# Mutating a minibinder against a cytoplasmic protein

The target is a cytoplasmic protein, or possibly one domain of it: MEYSQEMKNRLKRLEGQVRGVIRMMEEEKHCKDVVTQLSAVRSAVDRAMGYIVAKNLESCIREANEEGRNAEEAIQEAVNMIVKSR

The starting binder had 93 residues: MSEEVKKVAEKLFKNPTMRKLLAYALELYEEYEEKFKNEGKSEDEILSEVLDDFQELVIMFKIAAQNFSGVSLSDEEAKEVLKELVKKFKEEQ

Computed backbone of the complex, before any changes:
């Protein structure tokens, strides 16, 4: 699968967030603050995963339509993956 | 919103797969409502935050509109319809 620069940029922002958490630990921030930021990182991962699934479906639907196939099952599967990835 | 977009919204609201997506969006809304409970944000503002953060919801909705109704929605049209349908879905719960 070809991945867009936007997809990669989402992961680059996430990389910065992880580095930020490491800096919080080095600064001896309270553990509640560190865990809160880790929770934000987890949420960002979930969003990245959902975005990747949706963008991949965009491509699959385009191909199915060009070939005259029914795209409804692909849509159902993508929705299920997005909902379950949490 | 146009009559065409209203017809798309009605059709998608009845679609079982889209209702799963709406239920998921409502779950995210409830998490964000709790997250922002002391900030005085309206329901519409909270829904906008959810859709901005979870772009897959808008993408999936646009794909569904195109596939099931042949209608190409802009990002802004899809967001507005999605917010309306999530609110309507919430009222049914």

The target's site was mostly helical, with a nonpolar surface formed by Ala54, Leu57, Ile75, Ala78, Val79 and Ile82. Polar side chains, including Arg10, Arg47, Glu72, Asn80 and Arg86, lay around it. The binder met this site mainly with its second and fourth helices. All structures and binding effects here were computed, and experiments would be needed to confirm them.

## T17Y and L28I

Applied to the starting design, T17Y and L28I were predicted to be binding-neutral. In the binder's second helix, Thr17 had touched target Ile75, Gln76 and Val79, whereas tyrosine engaged only Gln76, adding a hydrogen bond. Binder Ile28 lost leucine's contact with target Arg86. The new bond may have offset the lost packing, but neither mutation was kept.

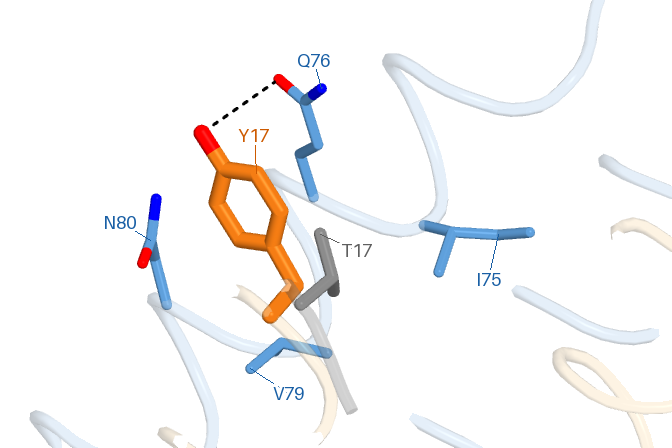
T17Y beside target Ile75, Gln76, Val79 and Asn80, with the old side chain gray, the new one orange and target residues blue. Dashes in these pictures mark polar contacts in a single prediction; the discussion ignores those that don't recur across predictions.

## K20N and L21I

The K20N and L21I variant was a weaker predicted binder than the starting design. Binder Lys20 had hydrogen-bonded to target Asn80, while neighboring Leu21 rested on target Val79. Asparagine may have been too short to replace lysine, but the variant could not be placed reliably on the target, so its contacts were unknown.

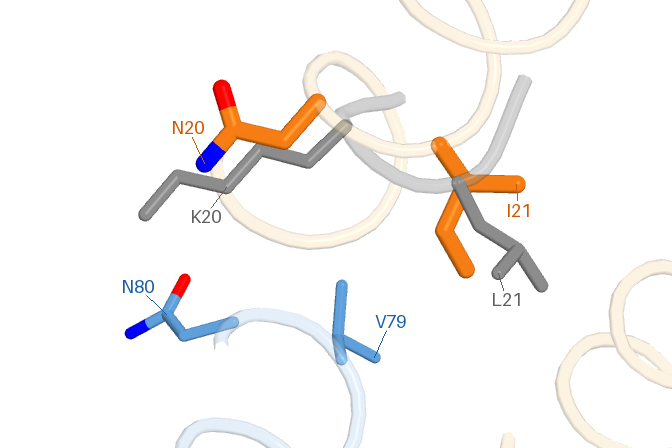
K20N and L21I near target Val79 and Asn80.

## T17Y, M18V and K20S

With T17Y, M18V and K20S, predicted affinity sank far below that of the starting design. Again, no dependable bound arrangement emerged. Since T17Y had been tolerated earlier, suspicion fell on losing binder Lys20's bond to target Asn80, or on replacing Met18, which had grazed target Ile75 and Val79. Valine and serine also suit helices relatively poorly.

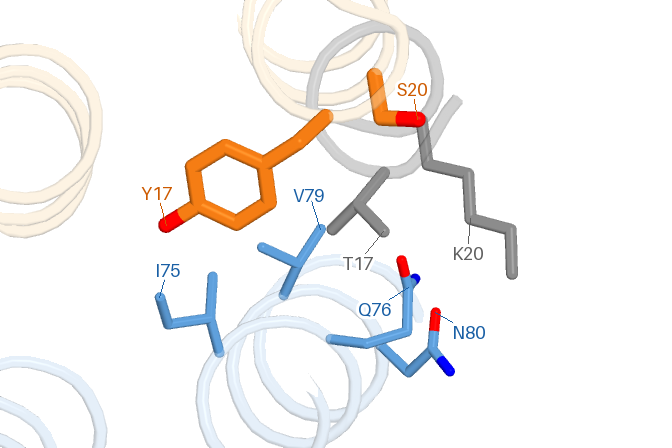
T17Y and K20S near target Ile75, Gln76, Val79 and Asn80.

## E27S

E27S left the binder's modelled hold about as it was. Binder Glu27, in the second helix, had made no lasting target contact, and serine only brushed target Arg86. Little seemed to depend on this side chain, and the starting design remained the best so far.

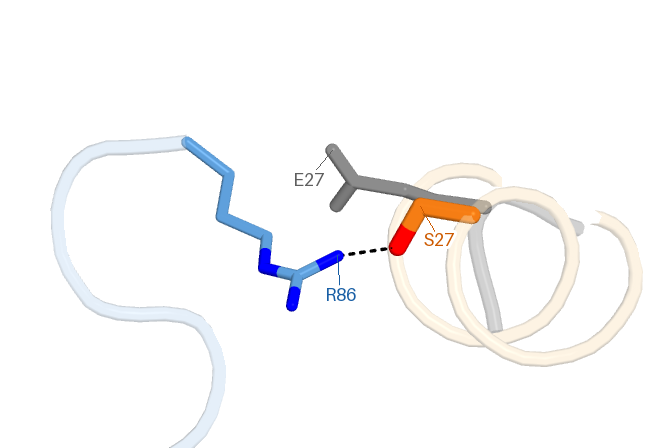
E27S beside target Arg86.

## F54Y and N67Y

The binder carrying F54Y and N67Y far outperformed the starting design in predicted binding. Binder Tyr54, in a loop, lay against target Arg47 as phenylalanine had. In the fourth helix, Asn67 had touched only target Ile75. Tyr67 packed against target Ala71, Glu72 and Ile75, and hydrogen-bonded to Asn70 and the backbone of Ala71 and Glu72.

A broad ring with a polar tip suits such a mixed surface, making N67Y the likelier contributor, although it was not tested alone. Both mutations were carried forward.

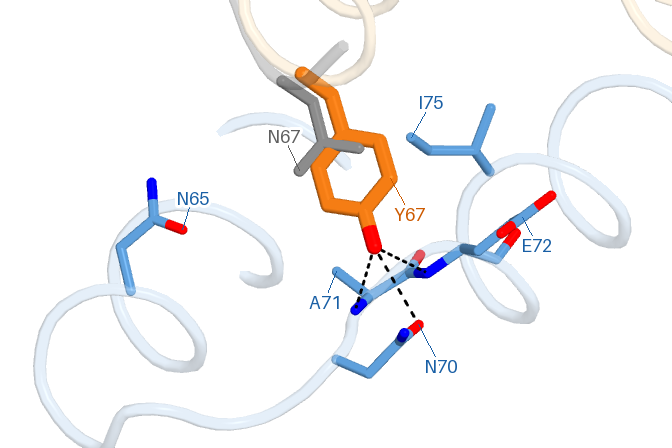
N67Y among target Asn70, Ala71, Glu72 and Ile75.

## K20R, Q55M and Y67S

Predicted engagement waned with K20R, Q55M and Y67S, relative to the best design so far. Binder Arg20 preserved the bond to target Asn80, but Met55 exchanged glutamine's hydrogen bond to target Arg10 for packing on Tyr51. Binder Ser67 lost tyrosine's hydrogen bonds and merely skimmed target Ile61, Ala71 and Ile75. Removing the ring was a plausible cause, though the other mutations may have contributed.

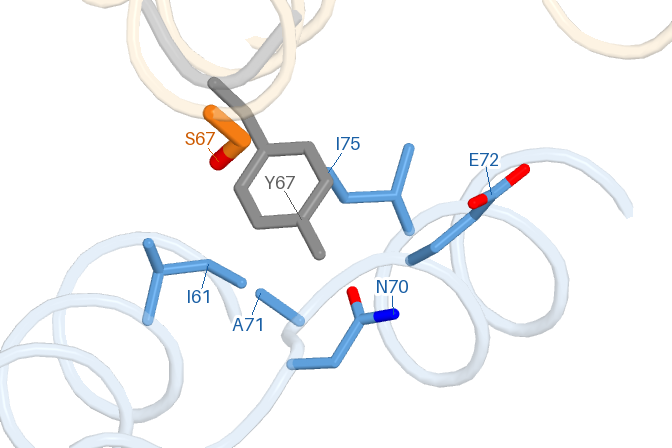
Y67S near target Ile61, Asn70, Ala71, Glu72 and Ile75.

## D53E and Q55E

Added to the best design so far, D53E and Q55E were neutral for computed binding. In the binder's third helix, the longer Glu53 packed against target Arg47, which aspartate had scarcely reached. Binder Glu55 turned the hydrogen bond to target Arg10 into a salt bridge, and binder Glu56 gained one with Arg47. Exposed charge pairs often yield little because water already solvates them well, which may explain the result. Neither mutation was kept.

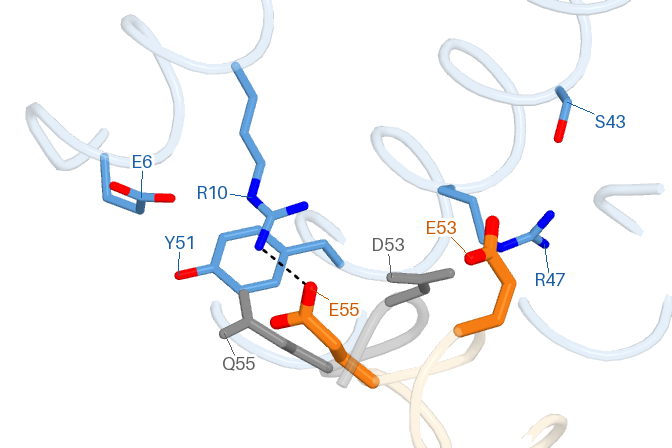
Q55E and D53E near target Arg10, Arg47 and Tyr51.

## I59V and F68H

I59V with F68H made a weaker predicted binder than the best design so far. In the binder's fourth helix, Ile59 had covered target Tyr51, Ala54 and Glu58, while the smaller valine reached only Ala54. Binder His68 retained just a trace of phenylalanine's packing on target Glu72. Both mutations reduced nonpolar contact, so either could have been responsible.

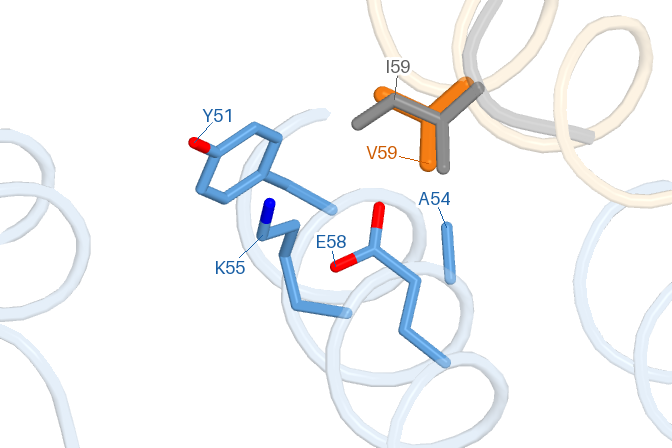
I59V beside target Tyr51, Ala54, Lys55 and Glu58.

## E56H

The E56H variant's predicted affinity stayed level with the best design so far. Binder His56, in the fourth helix, lay against target Gly50 and Ile82 just as glutamate had, suggesting that either side chain could fill this space. The mutation was not retained in this round.

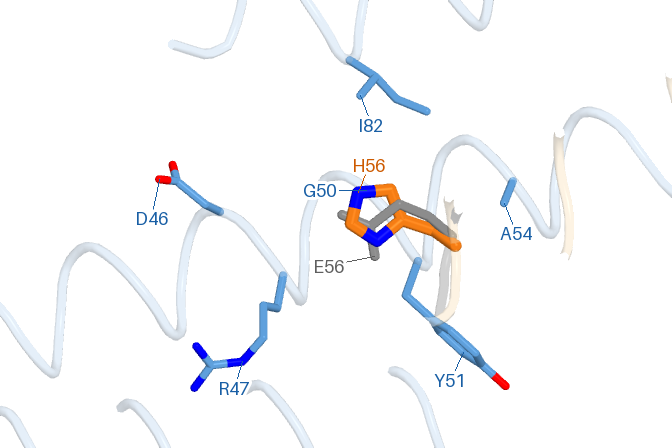
E56H near target Gly50 and Ile82.

## Y24F and E27A

Y24F and E27A left the modelled hold much like that of the best design so far. Binder Phe24 preserved tyrosine's packing against target Ile82, Val83 and Arg86, so the hydroxyl appeared dispensable. Binder Ala27 gave up only a glancing contact with target Arg86. Neither mutation was adopted.

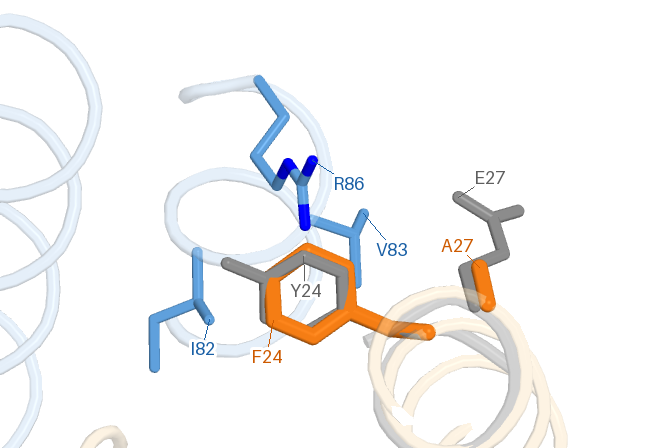
Y24F and E27A near target Ile82, Val83 and Arg86.

## L28I, E33K and A64M

Carrying L28I, E33K and A64M, the binder outperformed the best design so far in predicted binding. In its second helix, position 28 still just brushed target Arg86, and position 33 made no steady target contact before or after. In the fourth helix, Met64 reached target Ile75, which alanine had not. A long, flexible nonpolar side chain suits that hydrophobic partner, offering the clearest explanation, though A64M was not isolated. All three mutations were carried forward.

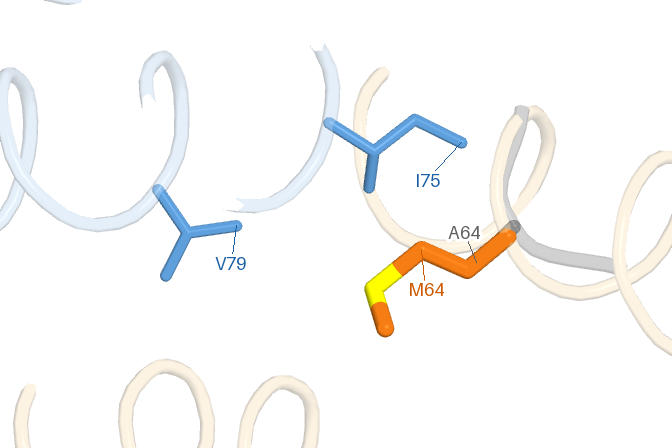
A64M beside target Ile75 and Val79.

## E31D and Y67H

Predicted engagement persisted essentially unchanged with E31D and Y67H, and the best design so far stood. In the binder's second helix, Asp31 maintained glutamate's salt bridge to target Arg86. Binder His67 lost tyrosine's hydrogen bonds but still packed against target Ala71, Glu72 and Ile75. Read alongside the serine variant, this suggested that a ring mattered more here than the hydrogen bonds.

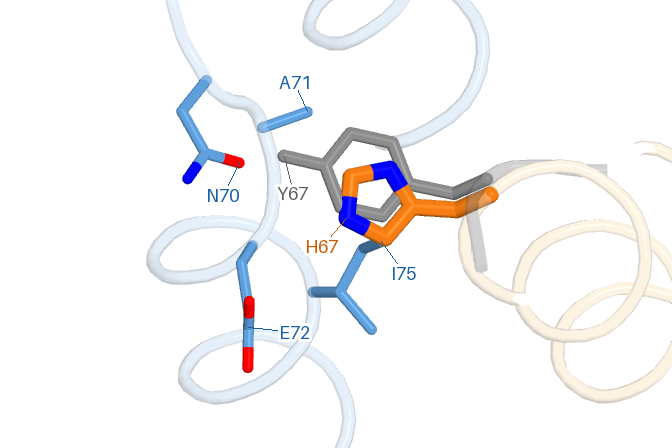
Y67H among target Asn70, Ala71, Glu72 and Ile75.

## Q66L

Applied to the best design so far, Q66L disfavored predicted binding. Binder Gln66, in the fourth helix, had no persistent partner on the target, and leucine only grazed target Asn65. These contacts did not explain the decline.

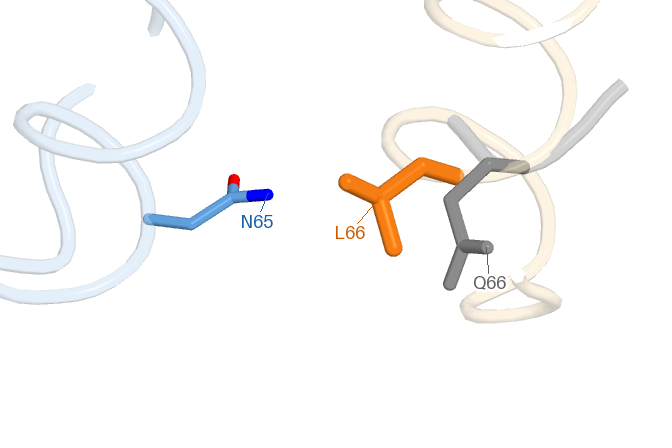
Q66L near target Asn65.

## E31I and I59E

The E31I and I59E variant was a far weaker predicted binder than the best design so far. Binder Ile31 lost the salt bridge to target Arg86. Binder Glu59 gave up isoleucine's packing on target Tyr51, Ala54 and Glu58, and brought a negative charge close to Glu58. Binder Ile63 also lost contact with target Ile75. Lost attraction and new repulsion probably combined, in unknown proportions.

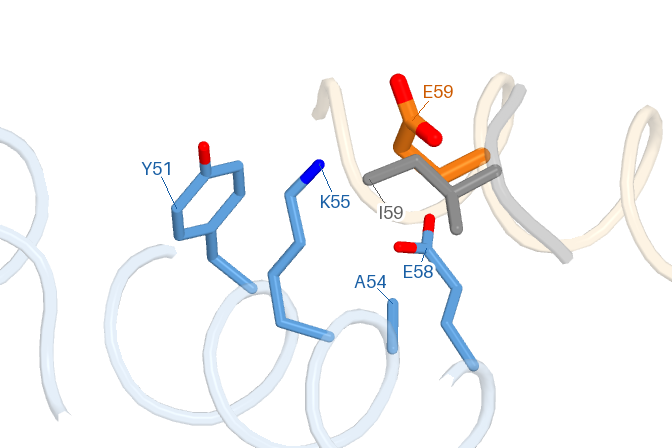
I59E beside target Tyr51, Ala54, Lys55 and Glu58.

## E56H in the current background

With E56H, predicted affinity rose above that of the best design so far, which now included L28I, E33K and A64M. Histidine again touched target Gly50 and Ile82, as glutamate did. A largely uncharged ring may suit that nonpolar spot, but the contacts did not reveal why the same mutation had been neutral earlier. It was carried forward.

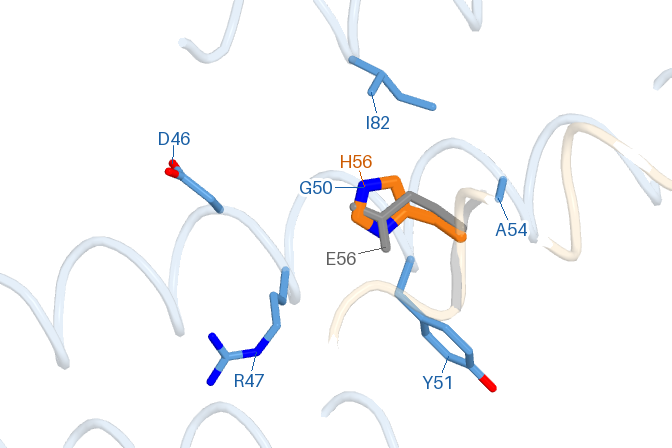
E56H near target Gly50 and Ile82.

## L57I

L57I left the modelled hold about the same as in the best design so far. Neither leucine nor isoleucine at this position in the binder's fourth helix made steady target contact, consistent with a tolerated, conservative swap. It was not kept.

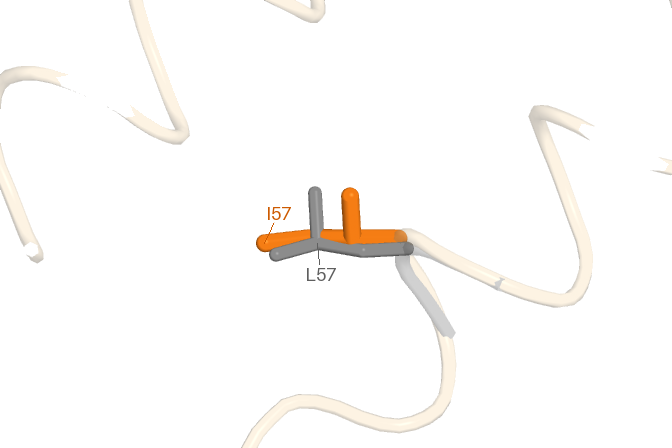
L57I, with no target residue near enough to draw.

## The best design overall

The best design combined L28I, E33K, F54Y, E56H, A64M and N67Y. Its interface was confidently modelled, and its predicted binding was far better than at the start.

Its sequence was: MSEEVKKVAEKLFKNPTMRKLLAYALEIYEEYKEKFKNEGKSEDEILSEVLDDYQHLVIMFKIMAQYFSGVSLSDEEAKEVLKELVKKFKEEQ

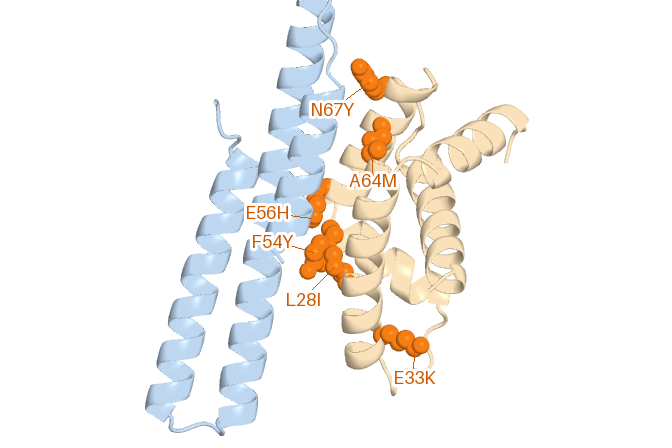
The final complex, with the target pale blue, the binder pale orange and side chains that differ from the start as orange spheres.

## What the predictions favor

The predictions favored nonpolar coverage from the binder's fourth helix: Ile59 on target Tyr51 and Ala54, Met60 on Ala54, Leu57, Ala78 and Ile82, and Ile63 and Met64 on Ile75. Binder positions 60 and 63 were never varied, so their importance was inferred from contacts alone. Rings suited the binder's flanking positions, with tyrosine or histidine at 67, tyrosine or phenylalanine at 24 and 54, and phenylalanine at 68. Histidine at 56 helped in one background.

Around the rim, the favored designs paired a long, basic side chain at binder position 20 with target Asn80, an acid at 31 with Arg86, and glutamine or glutamate at 55 with Arg10. Extra salt bridges brought no clear predicted gain.

The changes to avoid were short side chains at binder positions 20 and 67, a smaller or acidic residue at 59, loss of the acid at 31, and leucine at 66. Only the last was tested alone, so the other warnings are less certain.